# Reading an Antibody Interface, One Replacement at a Time: the DUF2384 Domain

The target was a DUF2384 domain-containing protein from Acetobacteraceae, and the binder was an antibody Fv, a VH paired with a VL. Structures and outcomes alike were computed: a structure prediction model scored each interface, and nothing was measured in the lab. Residues are numbered sequentially along each chain as shown.

Target: MYPVTVAKVAAALGGTRTLGAVPSTVGELAEAVAHGLPRGVVREIAANAAPRGKEARQVVADLVVSPATLKRNERLSPSASERAERLARVVALAQQALGDADQARIWLNEPHSLLDGRQPIHVAATDLGARQVERILVNIEYGLPI

Starting design: VH: EVQLVESGGGLVQPGGSLRLSCAASEFTISDYGMSWVRQAPGKGLEWVSVILYGDRTLYADSVKGRFTISRDNSKNTLYLQMNSLRAEDTGVYYCARAAASDPSYWGQGTLVTVSS VL: DIQMTQSPSSLSASVGDRVTITCQASQDKVKFFNWYQQKPGKAPKLLIFDTSNLQTGVPSRFSASGSGTDFTFTISSLQPEDIATYYCHQISRNSRTFGQGTRLEIK

The two are predicted to dock like this:
Amino acid sequence: MYPVTVAKVAAALGGTRTLGAVPSTVGELAEAVAHGLPRGVVREIAANAAPRGKEARQVVADLVVSPATLKRNERLSPSASERAERLARVVALAQQALGDADQARIWLNEPHSLLDGRQPIHVAATDLGARQVERILVNIEYGLPI
Amino acid sequence: EVQLVESGGGLVQPGGSLRLSCAASEFTISDYGMSWVRQAPGKGLEWVSVILYGDRTLYADSVKGRFTISRDNSKNTLYLQMNSLRAEDTGVYYCARAAASDPSYWGQGTLVTVSS
Amino acid sequence: DIQMTQSPSSLSASVGDRVTITCQASQDKVKFFNWYQQKPGKAPKLLIFDTSNLQTGVPSRFSASGSGTDFTFTISSLQPEDIATYYCHQISRNSRTFGQGTRLEIK
């Protein structure tokens, strides 16, 4: 099951200001991803996921798309949009599980022993890695052993 | 071995306050969800409150606004501040570590009696 | 809070009998579901977690199943040491609740 509401994922992507027409179902979100998300979602993901600072935000932005590609295109490719949605989903789930945006940002950027000492936000850059991060966050949300 | 030891129970008049403590050993309290569960004499178990990772808290409707769960990680101790106590709050209060996929650990309980 | 209705409230059965206890949730929001055994003067003991998984050291005569709002706990062949009160326990995002309990006795 999709672990957070589509509304929370859309908020992590920048909400109405960035997306325009905000998807309300998983199907609508999947269509938006296939069409290509607006390039502004990259800045919104970086703002939500990275530590403060221009350099840290750029590291997270690079997980989605190169700066050169971002400058040239108003919409992300479908593949970059898939990476954006995946990171936004992990960000939204972290915010939900920890109940606080600052705590979520801290957690996403701290090395985690169950991830072989890697940072969750970087592990989530792949589909299998995102599944591992999501499982840990669900356990956190429900007070289960981690 | 993991141990949880409750203290702070006693006799109190309605409207009074008590603070319960639960000292944990052999594990780090901040790594787990921690709960308070109570049991009135001769009655069933009633969940009271849980504190989760990142100090997110939940309360049963019957205690919301009157009880506050907290923990002091430097002392490895869980607390329950109980205000505006009522006769129906009488019971044995257990602290417990979350149980969904790990061995369930409960303390011995501490008795709270609320009566005139 | 999600209400848990546990049935029966008490039960008398003979050694070797199959015993069934049920719990029903007032809302379909349960994420994790557990079963506990409590003997007089003792803290509760976890028997089954996450709907159907036996805790380490729990005999195979204990089993459970369920989904949505309906959950079932079974002792396939009752033993004298199974005399206890049994509780179901739901965990959802915003609440955790126990059933009222089932007191199990030997005839």

The starting design sat over the C-terminal end of the target, with both chains sharing the stretch from E141 to P145. On the VH side, Y32 (CDR-H1) and D102 (CDR-H3) lay against target P145, and A100 (CDR-H3) against L144. In CDR-H2, Y53 covered L98 and I140, while the side chain of R56 hydrogen-bonded to the backbone of E141. On the VL side, K31 and F32 (CDR-L1) rested on Y142, with F32 also reaching L144. In CDR-L3, R93 formed a salt bridge with E141, and the side chain of R96 hydrogen-bonded to the backbone of Y142. It was a mostly greasy surface with one prominent acid, E141. This design was the first reference.

## VH S101E

The first candidate replaced a small polar serine in CDR-H3 with a negatively charged glutamate. By the score it was level with the reference, which stayed in place. S101 had only grazed target P145, and E101 found no steady partner. VH Y32 lost its contact with P145, yet the prediction hardly moved. The contacts don't say what made up for that loss.

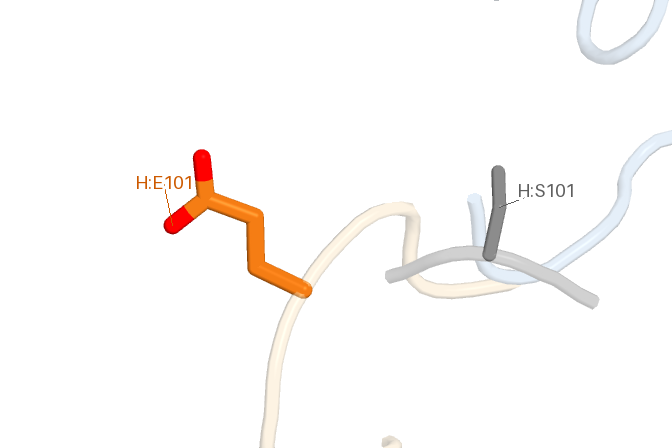
VH S101E, with the old side chain in gray and the new one in orange, the old binder laid onto the new pose; target residues would be blue, but none is close enough to be drawn. Only one of the repeated predictions is pictured each time, with dashes for its possible hydrogen bonds; the text counts only contacts that most of the models share.

## VH G33Q, VH D102F and VL K31Y

Three replacements came together here, one each in CDR-H1, CDR-H3 and CDR-L1. The candidate was inferior by the score, and the reference was kept. In the reference, G33 had brushed target G143, D102 had sat against P145, and K31 had lain along Y142. The model gave no trustworthy pose for the variant, so its new contacts can't be read. Bulk may have been part of the trouble, since all three positions received larger or stiffer side chains, but the trio can't be separated.

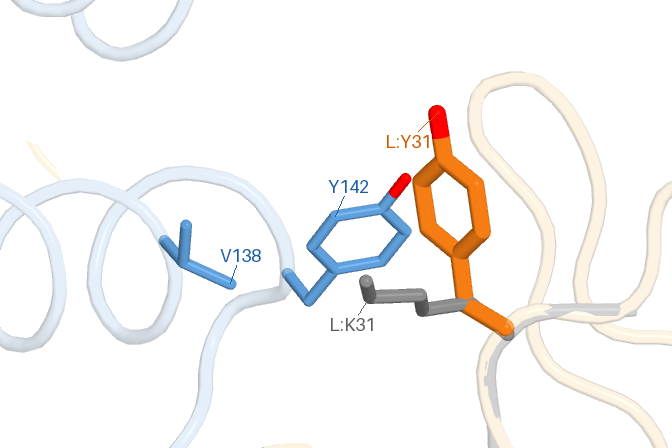
VL K31Y, the variant laid onto the earlier design's pose, with target residues V138 and Y142.

## VH G33S and VL R93I

Next, CDR-H1 glycine became serine, and an arginine in CDR-L3 became isoleucine. This pair was predicted to weaken binding and was set aside. R93 had formed the salt bridge with target E141, while G33 had made only a light touch on G143. Isoleucine carries no charge, so it could not have kept that salt bridge, which is a plausible reason for the drop. G33S came along too, though, and the pose was again too uncertain to read.

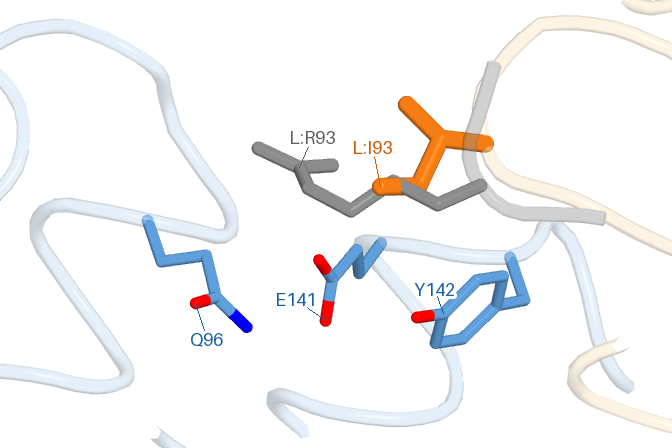
VL R93I, with target residues Q96, E141 and Y142.

## VH S101E and VL S92R

S101E returned, now joined by an arginine in place of serine at VL 92, in CDR-L3. Predicted affinity increased, and this candidate became the new reference. S101E alone had changed nothing from the same starting point, so the gain depended on adding S92R, either by itself or in partnership with E101.

The contacts explained little of it. R92 only grazed target Y142, just as S92 had, and E101 still had no steady partner. Elsewhere, the backbone of VH D31 gained a hydrogen bond to N139, VL F32 reached M1, and VL I91 settled on Y142. One possible reason is that a second positive charge suited the neighborhood of acidic E141.

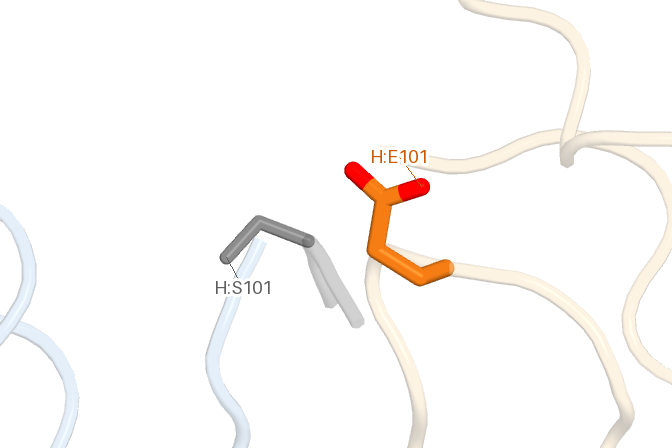
VH S101E, the old binder laid onto the new pose; no target residue is close enough to be drawn.

## VH R56K and VL R93L

Two arginines were replaced at once: R56 in CDR-H2 by lysine, and R93 in CDR-L3 by leucine. The score fell a long way, and the reference stood. In that reference, R56 lay lightly against target I140 and E141, and R93 held its salt bridge with E141. Leucine, like isoleucine before it, has no charge to offer that acid. How much of the loss belonged to R56K was left open, because the variant's pose was unreliable.

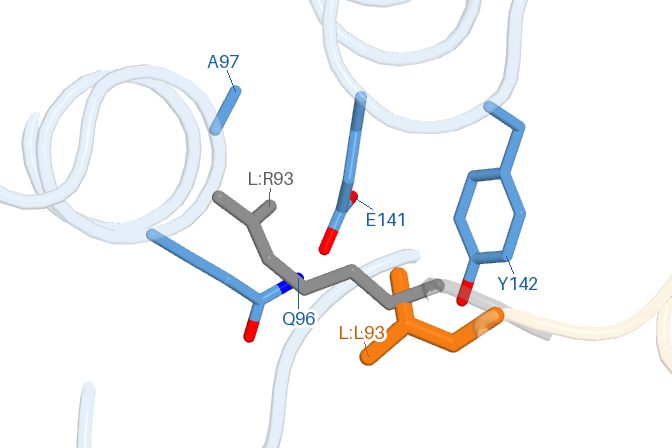
VL R93L, with target residues Q96, A97, E141 and Y142.

## VH Y32H and VH R56F

This candidate changed two VH loops, putting histidine at 32 in CDR-H1 and phenylalanine at 56 in CDR-H2. It was predicted to weaken binding severely and was not carried forward. Y32 had been resting on target P145 again, and R56 had been lying beside I140 and E141. Phenylalanine is aromatic but uncharged, so it may have been a poor exchange for arginine next to an acid. The two effects can't be told apart, and no dependable pose came back.

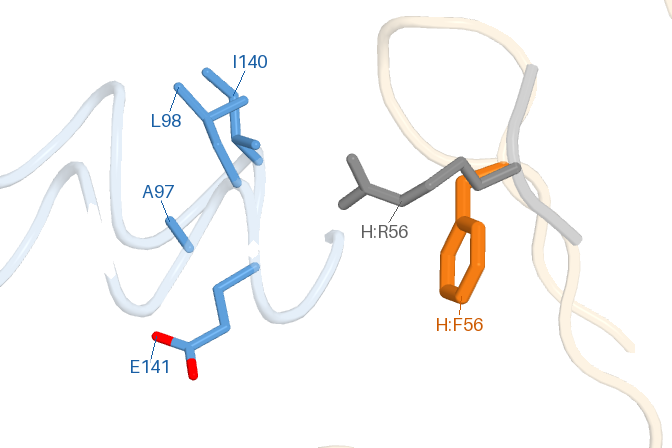
VH R56F, the variant laid onto the earlier design's pose, with target residues A97, L98, I140 and E141.

## VH Y32F, VH R56K and VL D50S

Here the exchanges were gentler on paper. Phenylalanine kept the ring at VH 32, lysine kept the charge at VH 56, and serine replaced an aspartate in CDR-L2. Predicted affinity still decreased by a large margin, and the reference remained. Y32 had touched target P145, R56 had touched I140 and E141, and D50 had just reached M1. Lysine offers fewer hydrogen-bonding groups than arginine, which may have mattered beside E141. With three changes and no reliable pose, that remains a suspicion.

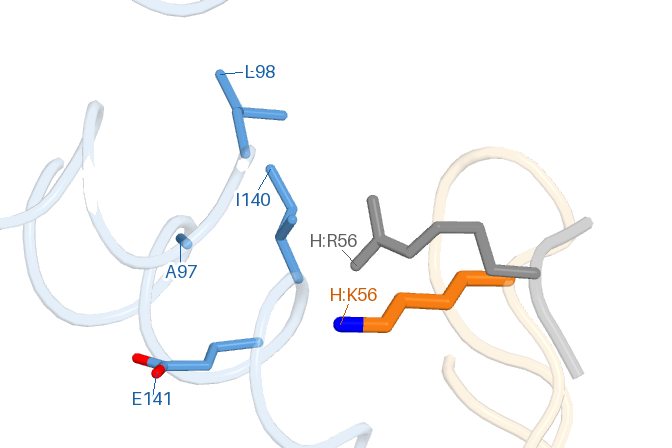
VH R56K, the variant laid onto the earlier design's pose, with target residues A97, L98, I140 and E141.

## VH L52R, VH Y53V and VH A99F

CDR-H2 received two replacements, arginine at 52 and valine at 53, and CDR-H3 received a phenylalanine at 99. By the score this was far inferior, so the reference didn't change. L52 had skirted target residues I140 through G143, Y53 had covered I140, and A99 had made no steady contact. Valine is much smaller than tyrosine and would have covered less of I140, which may account for some of the loss. The pose was too doubtful to show what R52 or F99 did.

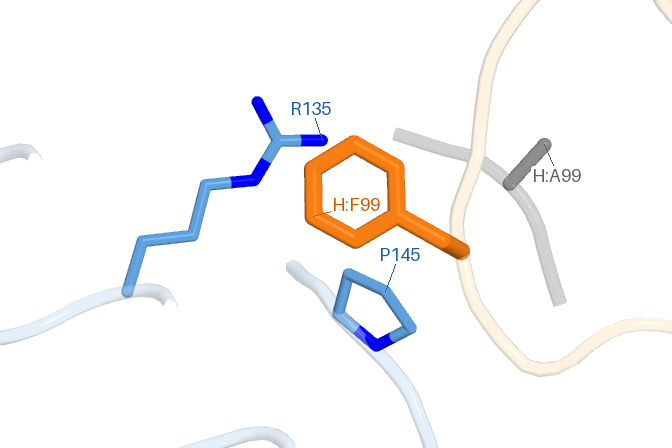
VH A99F, the variant laid onto the earlier design's pose, with target residues R135 and P145.

## VH I29L, VH A99G and VH S104P

Three VH positions without steady target contacts were changed: 29 in CDR-H1, and 99 and 104 in CDR-H3. The candidate was superior by the score and became the new reference.

The whole pose shifted. G99 formed a backbone-to-backbone hydrogen bond with target P145, and P104 settled against P145 and I146. A96 and W106 of VH also reached I146, and D31 hydrogen-bonded to S113, while VL F32 let go of M1. L29 touched nothing, as I29 had. A nonpolar proline suited a nonpolar patch better than serine would, a reasonable inference, though the gain belonged to the set.

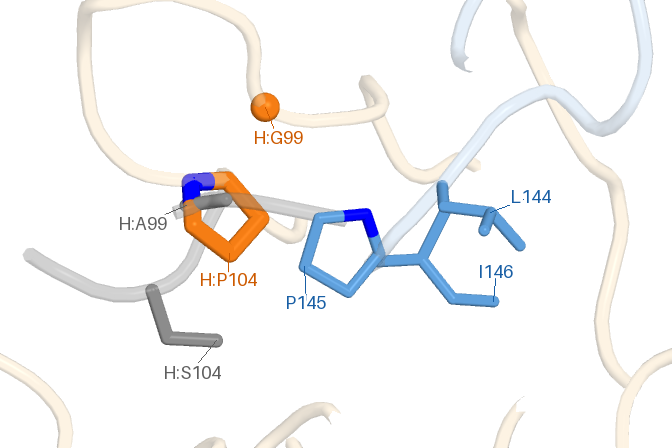
VH A99G and S104P, the old binder laid onto the new pose, with target residues L144, P145 and I146.

## VH Y32L

A single replacement followed, leucine for tyrosine in CDR-H1. It was predicted to strengthen binding, and it was carried forward. Since the pose had shifted, Y32 no longer rested on P145 and only skimmed target L114. L32 made no steady contact of its own.

The differences appeared around it. VH A100 moved onto L114, and D31 lay against I140 and exchanged its hydrogen bond with S113 for one with H112. VH A98 lost G143, and VL Y36 lost I146. Perhaps the smaller side chain gave the neighboring loops room to settle.

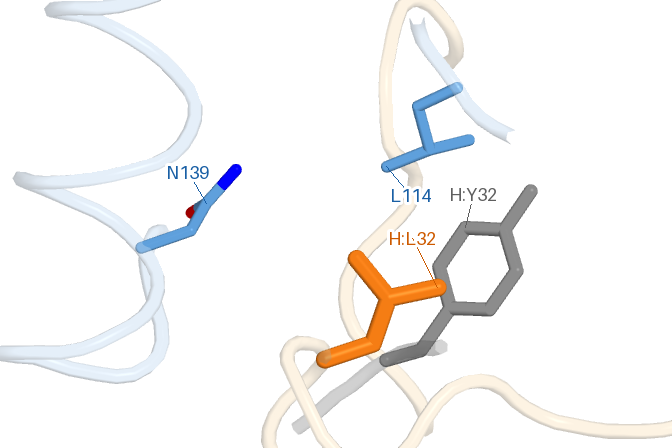
VH Y32L, with target residues L114 and N139.

## VH A100I and VL F33L

Now alanine became isoleucine at VH 100 in CDR-H3, and phenylalanine became leucine at VL 33 in CDR-L1. Predicted affinity increased again, and the pair joined the reference. A100 had sat against target L114, whereas I100 spread over R135, I136 and N139. Its larger greasy side chain could cover more surface, the likeliest reason for the gain.

VL 33 touched nothing before or after, but it wasn't tested alone. The backbone of VH G33 also gained a hydrogen bond to N139, and G99 regained its backbone bond with P145. Against that, VL N34 lost a hydrogen bond to the backbone of P145.

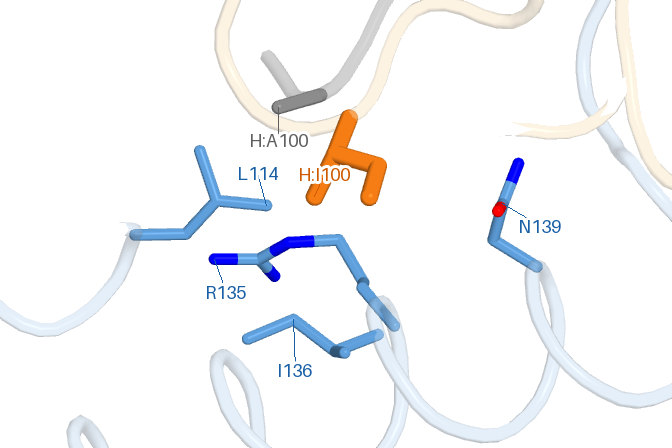
VH A100I, with target residues L114, R135, I136 and N139.

## VL T51A and VL N94D

Two VL loops were changed, CDR-L2 at 51 and CDR-L3 at 94. The score held steady, and the reference stayed. T51 had only grazed target M1, and A51 let even that go. Neither N94 nor D94 had a steady partner. Positions so lightly engaged probably had little to lose.

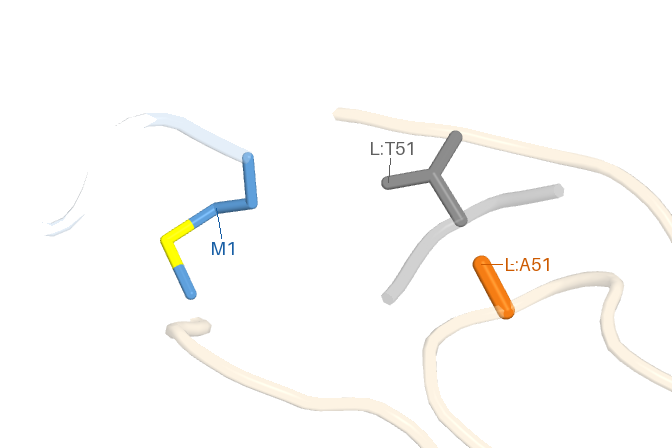
VL T51A, with target residue M1.

## VH L32S and VH I100T

Both replacements put smaller, polar side chains where the reference had greasy ones, at 32 in CDR-H1 and 100 in CDR-H3. The candidate was predicted to bind far more weakly and was dropped. I100 had covered target R135, I136 and N139, but T100 reached only L114, and S32 had no steady contact.

The pose shifted, costing the G33 backbone hydrogen bond to N139 and the contact between VH L52 and Y142. Some new contacts with I146 didn't compensate. Lost greasy surface is a fair explanation for the pair, not for either member alone.

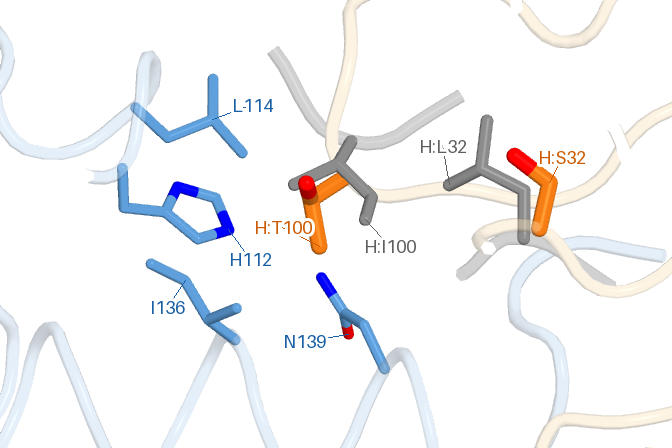
VH I100T and L32S, the old binder laid onto the new pose, with target residues H112, L114, I136 and N139.

## VL N94D and VL S95T

N94D came back, this time beside a threonine at 95, also in CDR-L3. Predicted binding was essentially unchanged, and the reference was kept. None of the four side chains, old or new, had a steady target contact, which fits the flat result.

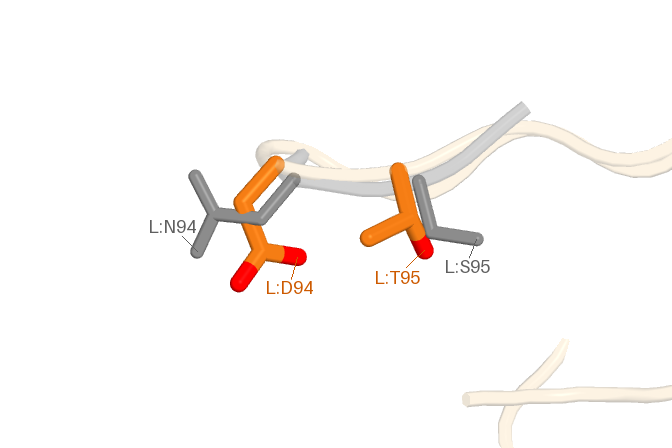
VL N94D and S95T; no target residue is close enough to be drawn.

## VH L32Y and VL R92S

This candidate reversed two earlier replacements, restoring tyrosine in CDR-H1 and serine in CDR-L3. It was far inferior by the score, so the reference stood. Y32 skimmed target L114, and S92 grazed Y142 much as R92 had.

The larger losses lay nearby: the G33 backbone hydrogen bond to N139, the G99 backbone bond with P145, and the contact between VH A98 and L144. A bulkier residue at 32 may have disturbed those loops, but the lost charge at VL 92 could have contributed too.

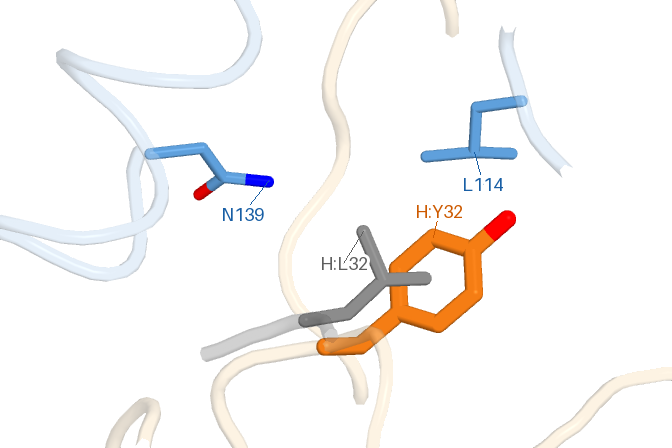
VH L32Y, with target residues L114 and N139.

## The design that came through

The best design overall was the one that gained VH A100I and VL F33L. It was predicted to be far better than the starting design, though the model was only moderately confident in its interface. It also showed VH E101 in a salt bridge with target R135.

Final design: VH: EVQLVESGGGLVQPGGSLRLSCAASEFTLSDLGMSWVRQAPGKGLEWVSVILYGDRTLYADSVKGRFTISRDNSKNTLYLQMNSLRAEDTGVYYCARAGIEDPPYWGQGTLVTVSS VL: DIQMTQSPSSLSASVGDRVTITCQASQDKVKFLNWYQQKPGKAPKLLIFDTSNLQTGVPSRFSASGSGTDFTFTISSLQPEDIATYYCHQIRRNSRTFGQGTRLEIK

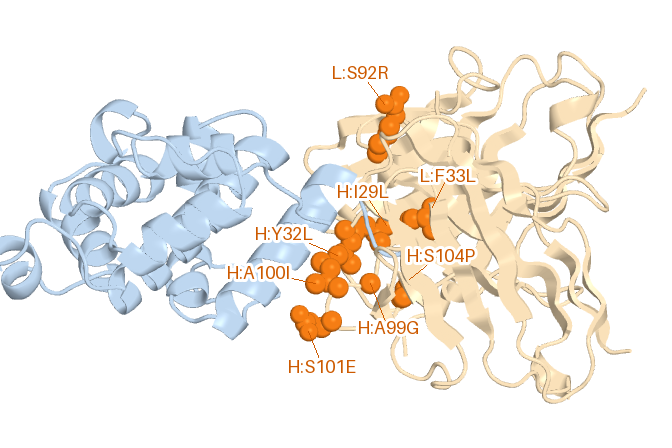
The whole final complex, target in pale blue and binder in pale orange, with the side chains that differ from the start as orange spheres.

## What this target wants from a binder

The predictions favored arginine beside target E141. VL R93 paired with its charge, and isoleucine or leucine there always accompanied a loss. VH R56 used its side chain to hold the E141 backbone, and every candidate with lysine or phenylalanine there did much worse. Other replacements were always present, so the cost of each change is uncertain. Arginine at VL 92 also looked helpful, for reasons the contacts didn't reveal.

Greasy surface mattered as well. Isoleucine at VH 100 suited the patch around I136, and threonine there came with a large loss. Tyrosine at VH 53 covered L98, W107 and I140, and should probably stay large. VH P104 and W106, with VL Y36 and L46, gathered around I146, while VL F32 and I91 covered Y142 and L144.

At VH 32, leucine beat tyrosine in a direct comparison, but only once the pose had shifted. In CDR-H1 and CDR-H3, G33 and G99 made backbone hydrogen bonds, and bulkier residues there appeared only in losing combinations, so small looks safer. VL 51, 94 and 95 tolerated the changes tried, which makes them poor places to look for large gains.